User: The target here is an RRM domain-containing protein from Oceanospirillaceae, and the most distinctive feature of its binding site is a phenylalanine exposed on a loop. The binder is an 85-residue minibinder.

Target sequence: MFIRIDQAPADITEQEVMNLFNDSPRVKNILIQGDFDNDQTIVWVRLNVESRAVINGIAEYLNGRYIRGIRLNVSAPLFFNDPWEHEDNKSR
Starting binder: MSDEEYRKLIREIRKAVKRVAKKNDIYASWYILLNEDGKPYLRINFYKKTKDGKLELVGETPYFPMKPKALKKIKKEIKKFPEKQ

Folding the sequences together gives this model.
Amino acid sequence: MFIRIDQAPADITEQEVMNLFNDSPRVKNILIQGDFDNDQTIVWVRLNVESRAVINGIAEYLNGRYIRGIRLNVSAPLFFNDPWEHEDNKSR
Amino acid sequence: MSDEEYRKLIREIRKAVKRVAKKNDIYASWYILLNEDGKPYLRINFYKKTKDGKLELVGETPYFPMKPKALKKIKKEIKKFPEKQ
Repeated sequence: MFIRIDQAPADITEQEVMNLFNDSPRVKNILIQGDFDNDQTIVWVRLNVESRAVINGIAEYLNGRYIRGIRLNVSAPLFFNDPWEHEDNKSR
Repeated sequence: MSDEEYRKLIREIRKAVKRVAKKNDIYASWYILLNEDGKPYLRINFYKKTKDGKLELVGETPYFPMKPKALKKIKKEIKKFPEKQ
């Protein structure tokens, strides 16, 4: 299941993302995505979590936290295209 | 690599890519993937704005390990886009 972090710092590191999750081994993958024309960065985190209630609780717990003065918008979307599959399929 | 070295590398890559994108009237996005090997990889996508205002993918880099040498490799890849003249 996925967590989305909107409005992340443009230079957010993978370690800063892992720190949000307390270096949890449940983090399977991280995708950090951004545009060079703005400071808006989206982070996708794949968690080894199968409970919707658990994933929603994690998102609520993380939402509104700060990284280097920027307040994060954290959610657990139900329906979306797989961000890794979407990136791989657009290479042509 | 330390967090500060990592952030400096990202900032230098962003600066280099933004310069090329502006010069060539294209847009760029970046993707950093952390896979099971625990190492971050960087990819850059390049887009051109069509007359309809949509963004069309016109190029992309391979994924590179986020290491100090990535800046040099990314600079080499982004030089290919002036070839569209």

How does the binder meet that phenylalanine, and how is each change judged?

Reply: The phenylalanine is the target's F36. The binder's R14, V17, A28, W30 and I44 all pack against it. Next door, the binder's strand 1 pairs with a target strand through A28, W30, I32 and L34, while R7 and R11 on helix 1 face the target's acidic D11 and E16. Every structure is a prediction, and the binding labels come from scoring the interfaces in those models, not from experiments. Each step starts from the best design so far.

User: Take L34T with E60L first. L34 sits on strand 1, against the target's E14 and I30. What happens?

Reply: Predicted binding is unchanged, so the starting design remains the best so far. T34 still packs on the target's E14 and keeps the backbone pairing with I30, but loses the side-chain packing there. Position 60 touches nothing before or after. The surviving backbone pairing may be what cushions the smaller, more polar side chain.

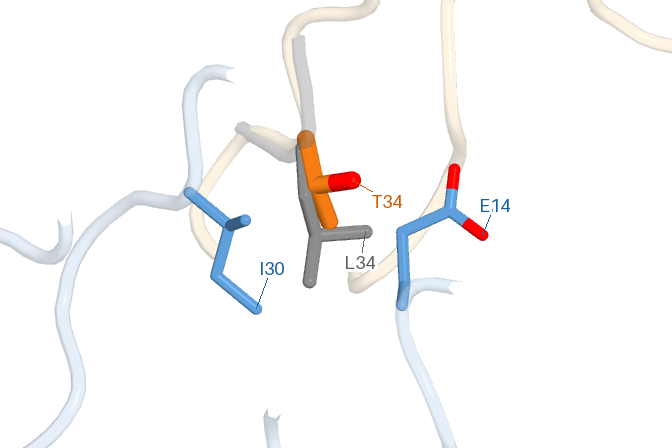
L34T in close-up, with the old side chain in gray, the new one in orange and the target's E14 and I30 in blue. Each close-up shows one of several predicted models, with close polar atoms joined by dashes; only those that persist from model to model count as bonds in the text.

User: Next, S29Y on strand 1 and P40H in a loop?

Reply: This pair leaves predicted binding unchanged, and neither substitution is kept. S29 only grazes the target's G34, D35 and F36, whereas Y29 packs on G34 and D35. P40 packs on the target's E14, and H40 adds a hydrogen bond to it. The contacts don't show why these gains bring no benefit.

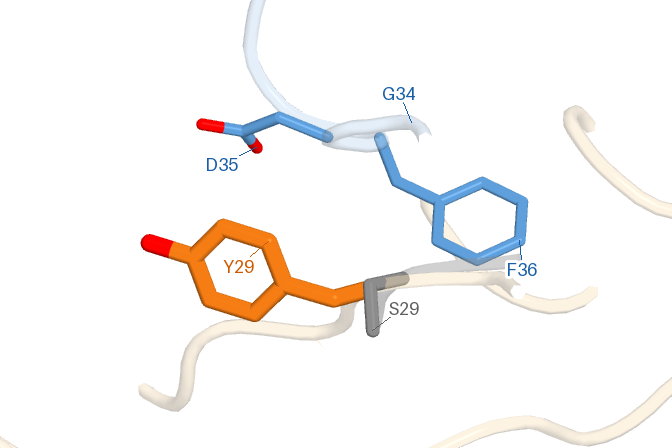
S29Y in close-up, beside the target's G34, D35 and F36.

User: What about R7D on helix 1, together with R43M on strand 2?

Reply: The result is a poorer predicted binder, and the starting design stays. R7 packs on the target's D11 and T13 and forms a salt bridge with E16, though the target's R68 is close by with the same charge. R43 has a salt bridge with the target's E87. The new pair can't be placed reliably, so its contacts can't be read. A likely factor is that D7 puts negative charge beside the acidic D11 and E16.

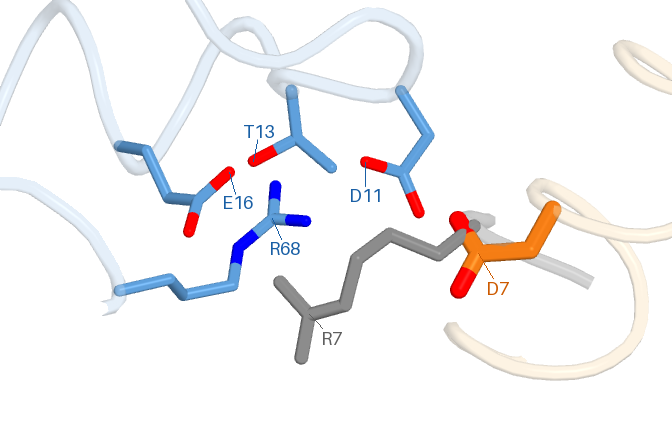
R7D in close-up, with the target's D11, T13, E16 and R68.

User: And D3E, near the start of helix 1, with N45S on strand 2?

Reply: Predicted binding stays unchanged, and the pair is not carried forward. D3 makes only slight contact with the target's T13 and Q15, while E3 comes near E16, which has the same charge. Position 45 has no steady contact in either version. Position 3 seems too lightly engaged here for the change to matter much.

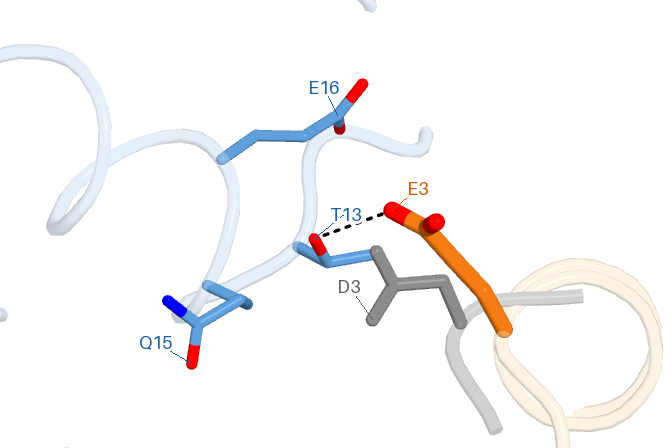
D3E in close-up, with the target's T13, Q15 and E16.

User: Now R11N on helix 1 and R43H on strand 2?

Reply: No change in predicted binding, so the starting design is still the best so far. R11's salt bridge with the target's D11 becomes a hydrogen bond from N11. R43 gives up its packing and salt bridge with the target's E87, and H43 only brushes N89. Keeping a polar link to D11 may help offset the lost charge pairs.

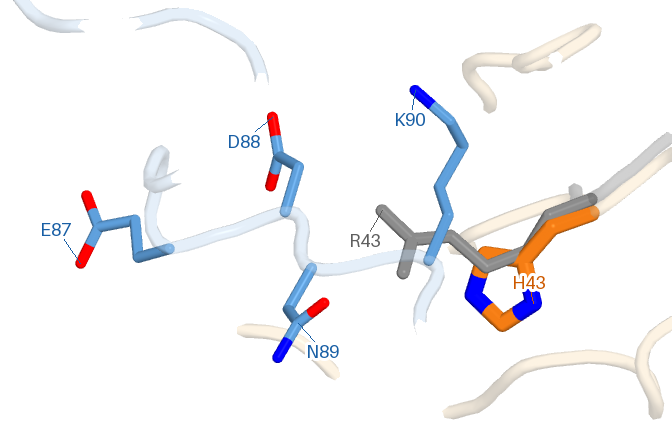
R43H in close-up, with the target's E87, D88, N89 and K90.

User: Then V17N on helix 1 and I44R on strand 2, both facing F36?

Reply: This step is predicted to impair binding, and it is dropped. V17 and I44 both pack on the target's F36, and the model with N17 and R44 has no dependable placement. The probable reason is that a polar and a charged side chain replace two greasy ones against an aromatic ring, though the pair can't be separated.

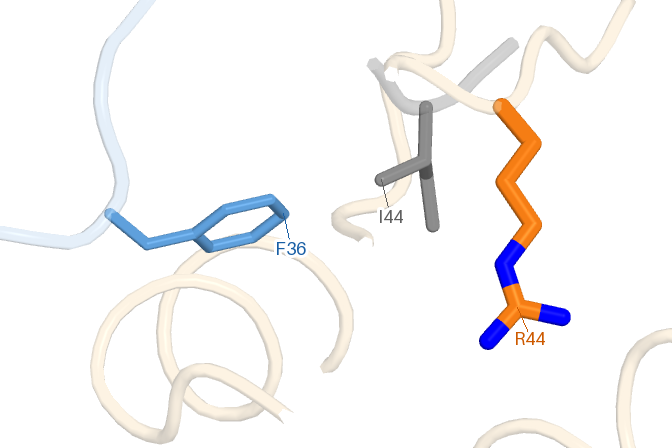
I44R laid onto the earlier design's pose, with the target's F36.

User: Back to position 3: D3S, with N45V?

Reply: Predicted binding is again unchanged, and the starting design stays. S3 loses D3's slight contact with the target's T13 and Q15, and position 45 still touches nothing. As with D3E, there is little contact here to lose.

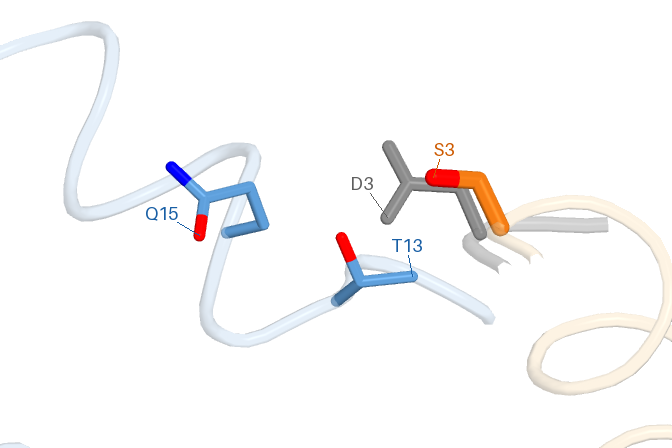
D3S in close-up, with the target's T13 and Q15.

User: What does I10L on helix 1 do, alongside K48R on strand 2?

Reply: Predicted binding is greatly improved, and this becomes the best design so far. The local contacts don't explain it: L10 packs on the target's D11 just as I10 does, and position 48 has no steady contact either way. Elsewhere, R7 gains a hydrogen bond to the backbone of D11, D3 packs on T13 and Y41 packs on K90. R11 loses its salt bridge with D11, and Y31 its packing on L31. Neither substitution can be given the credit alone.

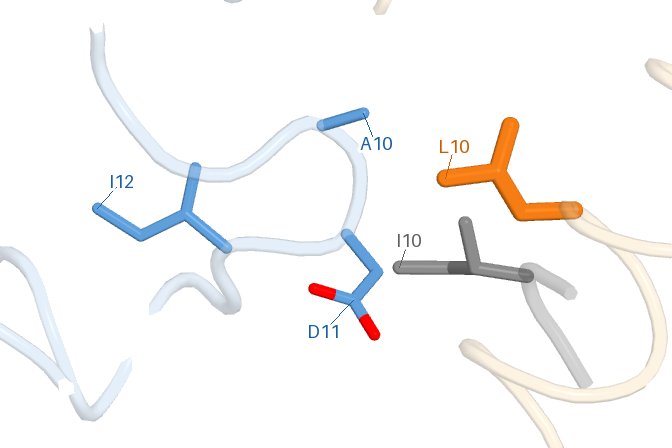
I10L in close-up, with the target's A10, D11 and I12.

User: On that design, Y6F on helix 1 and Y63W in a loop?

Reply: The pair makes a poorer predicted binder and isn't kept. F6 packs on the target's T13 as Y6 does. Y63 packs on the target's H86, E87 and K90 and pairs through its backbone with N89, whereas W63 keeps only K90. R7 also loses its hydrogen bond to D11's backbone. Which substitution matters more is unclear.

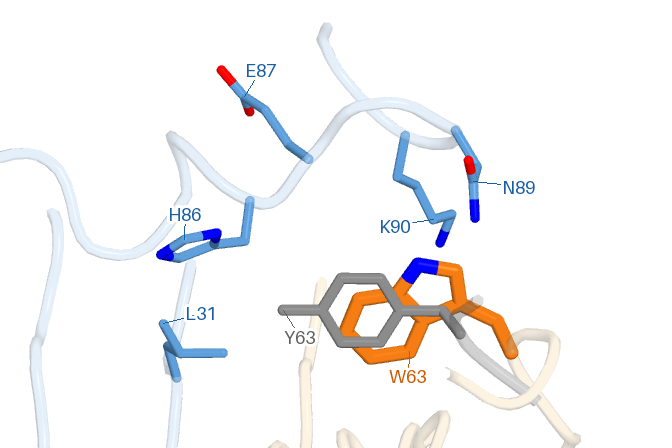
Y63W in close-up, with the target's L31, H86, E87, N89 and K90.

User: And Y27F on strand 1, with E60L on strand 3?

Reply: Predicted binding is reduced, so the design with L10 and R48 stays. Both Y27 and F27 pack on the target's D37, and position 60 makes no steady contact. One possible reason is that phenylalanine has no polar group to offer an acidic neighbor. Contacts with the target's N89 and K90 also disappear, so the cause isn't settled.

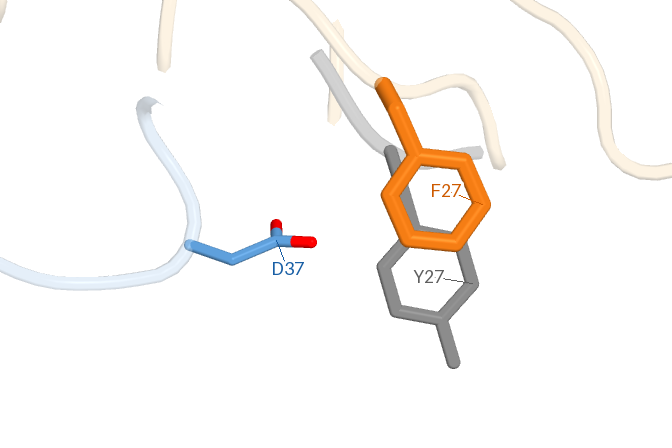
Y27F in close-up, with the target's D37.

User: How about L34I, with Y63W again?

Reply: It is predicted to bind about as well as before, and nothing is carried forward. I34 keeps the backbone pairing with the target's I30 and the packing on E14 and I30, losing only I32. W63 packs on E87 alone, while R43 gains a salt bridge with E87. The similar size and greasiness of isoleucine may explain why position 34 tolerates it.

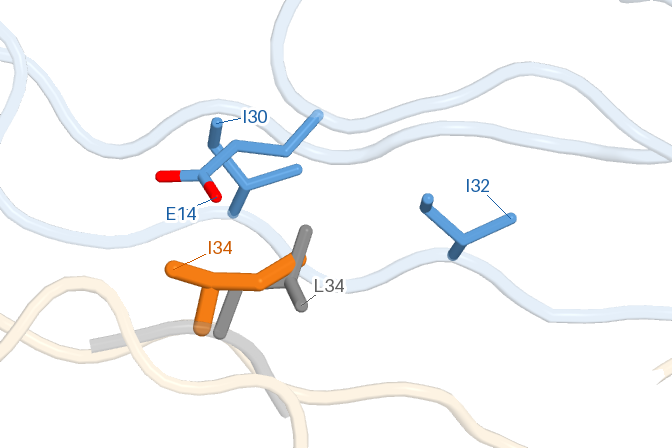
L34I in close-up, with the target's E14, I30 and I32.

User: Next, E36K and Y63T, both in loops?

Reply: This is a poorer predicted binder, and it is dropped. E36 only grazes the target's K28, and K36 loses even that. Y63's packing on H86, E87 and K90 and its backbone pairing with N89 shrink to a light touch on E87. Threonine is probably too small to replace tyrosine's broad contact.

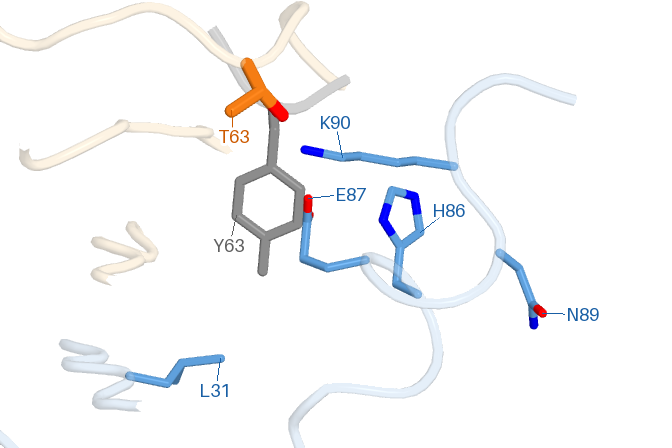
Y63T in close-up, with the target's L31, H86, E87, N89 and K90.

User: N35Q in a loop, with R43N on strand 2?

Reply: Predicted binding is greatly reduced, and the pair is rejected. N35 has a slight contact with the target's E14, which Q35 lacks. R43 packs on the target's H86, while N43 makes a hydrogen bond to K90. Y27 also comes away from D37, and R7 from D11's backbone. These shifts don't clearly account for so large a drop.

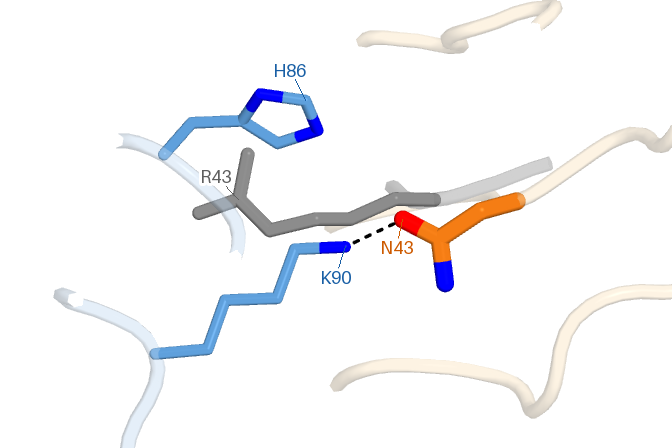
R43N in close-up, with the target's H86 and K90.

User: Then R43Q, with P62W in the loop next to Y63?

Reply: A large loss of predicted binding follows, and the best design so far is unchanged. Q43 trades packing on the target's H86 for a hydrogen bond to it, and W62 loses P62's packing on N89. Farther away, L34 loses its backbone pairing with the target's I30, which may weaken the strand-to-strand contact.

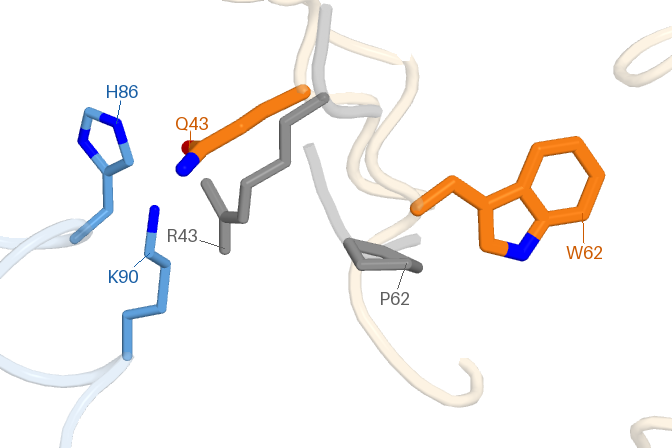
R43Q and P62W, with the old binder laid onto the new pose, near the target's H86 and K90.

User: What about R14A and K18Q, both on helix 1 near F36?

Reply: It is a much poorer predicted binder, so neither is kept. R14 packs on the target's F36 and forms a salt bridge with D39, while A14 keeps only the packing. K18 barely meets F36, and Q18 packs on it and hydrogen-bonds to its backbone. Losing the arginine's charge near D39 may outweigh those gains, but the two aren't tested apart.

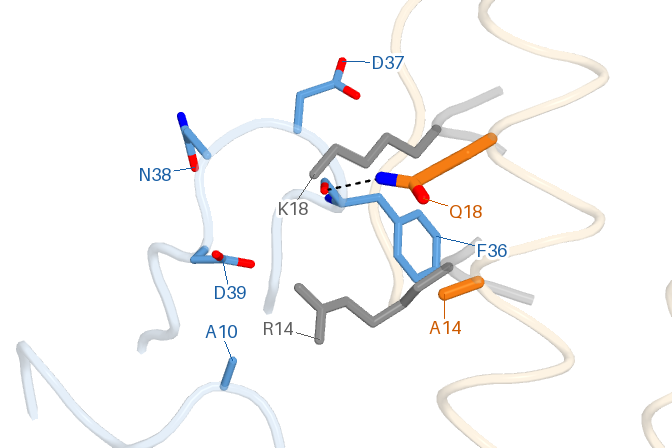
R14A and K18Q in close-up, with the target's A10, F36, D37, N38 and D39.

User: W30R and Y31E, in the middle of strand 1?

Reply: Predicted binding falls sharply, and both are discarded. W30 packs on the target's I32, G34, F36 and T41. R30 keeps G34 and F36 and the backbone pairing with G34, and adds hydrogen bonds to T41 and A10's backbone. E31 still packs on Q33 and hydrogen-bonds to it. Losing an aromatic surface at position 30 is a plausible cause, though Y31E may contribute.

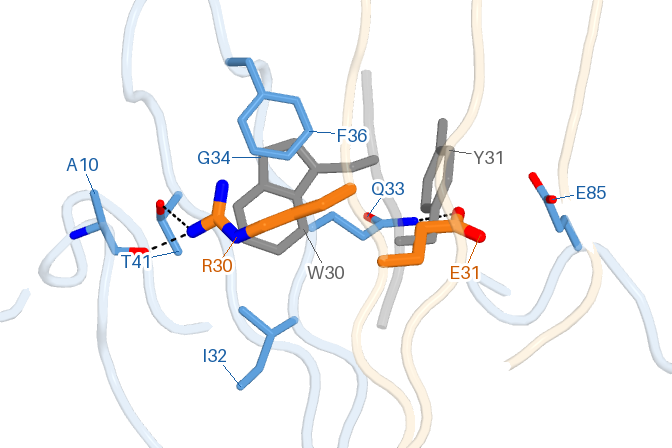
W30R and Y31E in close-up, with the target's A10, I32, Q33, G34, F36, T41 and E85.

User: Now K18M on helix 1 and L34F on strand 1?

Reply: Predicted binding is improved, making this the best design so far. K18 barely meets the target's F36, whereas M18 packs on both F36 and D37. F34 keeps L34's packing on E14, I30 and I32 and the backbone pairing with I30. Greasy methionine probably suits F36 better than charged lysine, but L34F may share the credit.

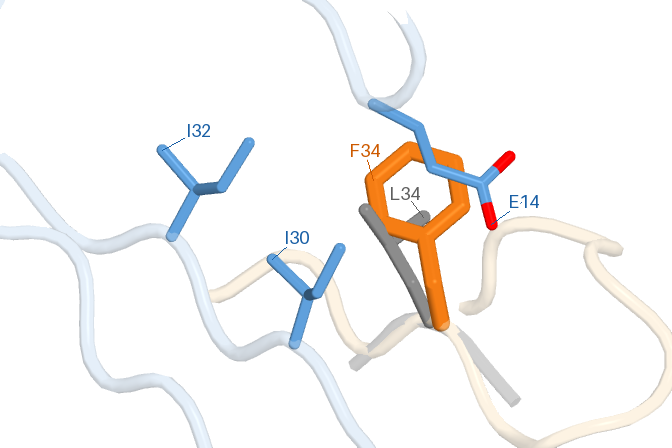
L34F in close-up, with the target's E14, I30 and I32.

User: On that design, Y27R and W30Y, both on strand 1?

Reply: The pair is a better predicted binder again, and it is carried forward. Y27 only grazes the target's D37, while R27 packs on it and forms a salt bridge. Y30 keeps the backbone pairing with G34 and the packing on G34, D35 and F36, but gives up I32, Q33 and T41. The new opposite-charge pair with D37 is the likeliest help, though W30Y isn't isolated.

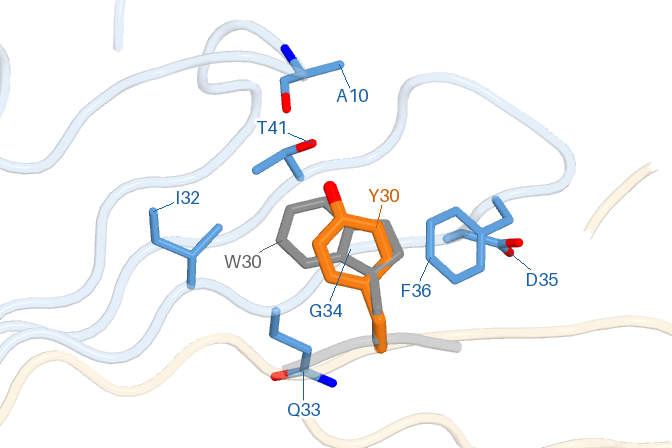
W30Y in close-up, with the target's A10, I32, Q33, G34, D35, F36 and T41.

User: And R7Y on helix 1, with I32L on strand 1?

Reply: This is predicted to impair binding badly, and it is not kept. R7 has salt bridges with the target's D11 and E16 and a hydrogen bond to D11's backbone, while Y7 only skims D11 and T13. L32 keeps the backbone pairing with the target's I32 and packs on it too. Losing positive charge beside two acids is the likelier cause.

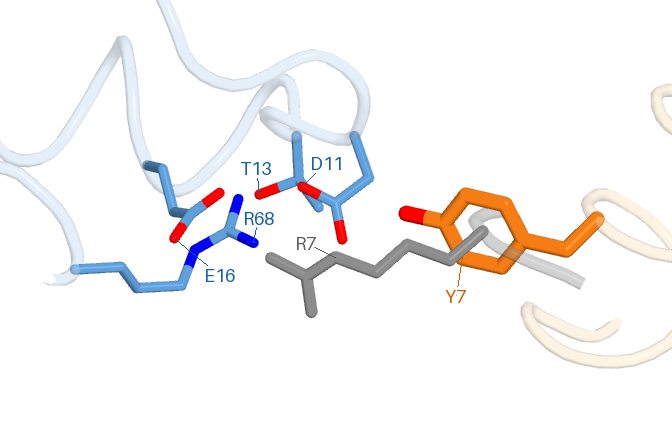
R7Y in close-up, with the target's D11, T13, E16 and R68.

User: Which design is best overall?

Reply: The one carrying I10L, K48R, K18M, L34F, Y27R and W30Y, which is predicted to bind far better than the starting design.

Final binder: MSDEEYRKLLREIRKAVMRVAKKNDIRASYYILFNEDGKPYLRINFYRKTKDGKLELVGETPYFPMKPKALKKIKKEIKKFPEKQ

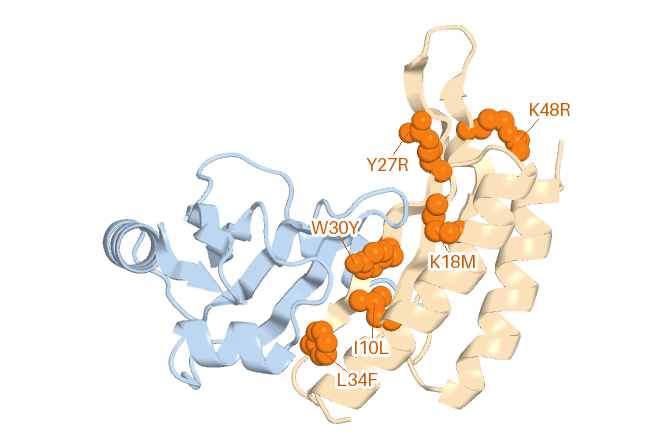
The whole final complex, with the target in pale blue, the binder in pale orange and the side chains that differ from the start as orange spheres.

User: So what does this target want from a binder?

Reply: The predictions favor a greasy cover over the target's F36, supplied by I13, V17, M18 and I44, with R14 alongside. Polar or charged replacements at 17 and 44 are best avoided, although they are tested only together.

Beside that patch, they favor positive charge facing acids: R7 toward D11 and E16, and R27 toward D37. Both replacements of R7 come with losses, each time in a pair.

Strand 1 should keep its backbone pairing with the target's I30, I32, G34 and F36. Position 30 appears to want an aromatic side chain, tryptophan or tyrosine, not arginine. Position 34 accepts threonine or isoleucine, and phenylalanine appears in the better design.

At the edge, Y63 and R43 reach the target's E87. Threonine at 63 looks too small, tryptophan gives mixed results, and R43 is the safer choice even though histidine is tolerated in one pairing. Position 3 tolerates change in the starting design. The gain with I10L and K48R is large but unexplained, so it offers a design to keep more than a rule to follow.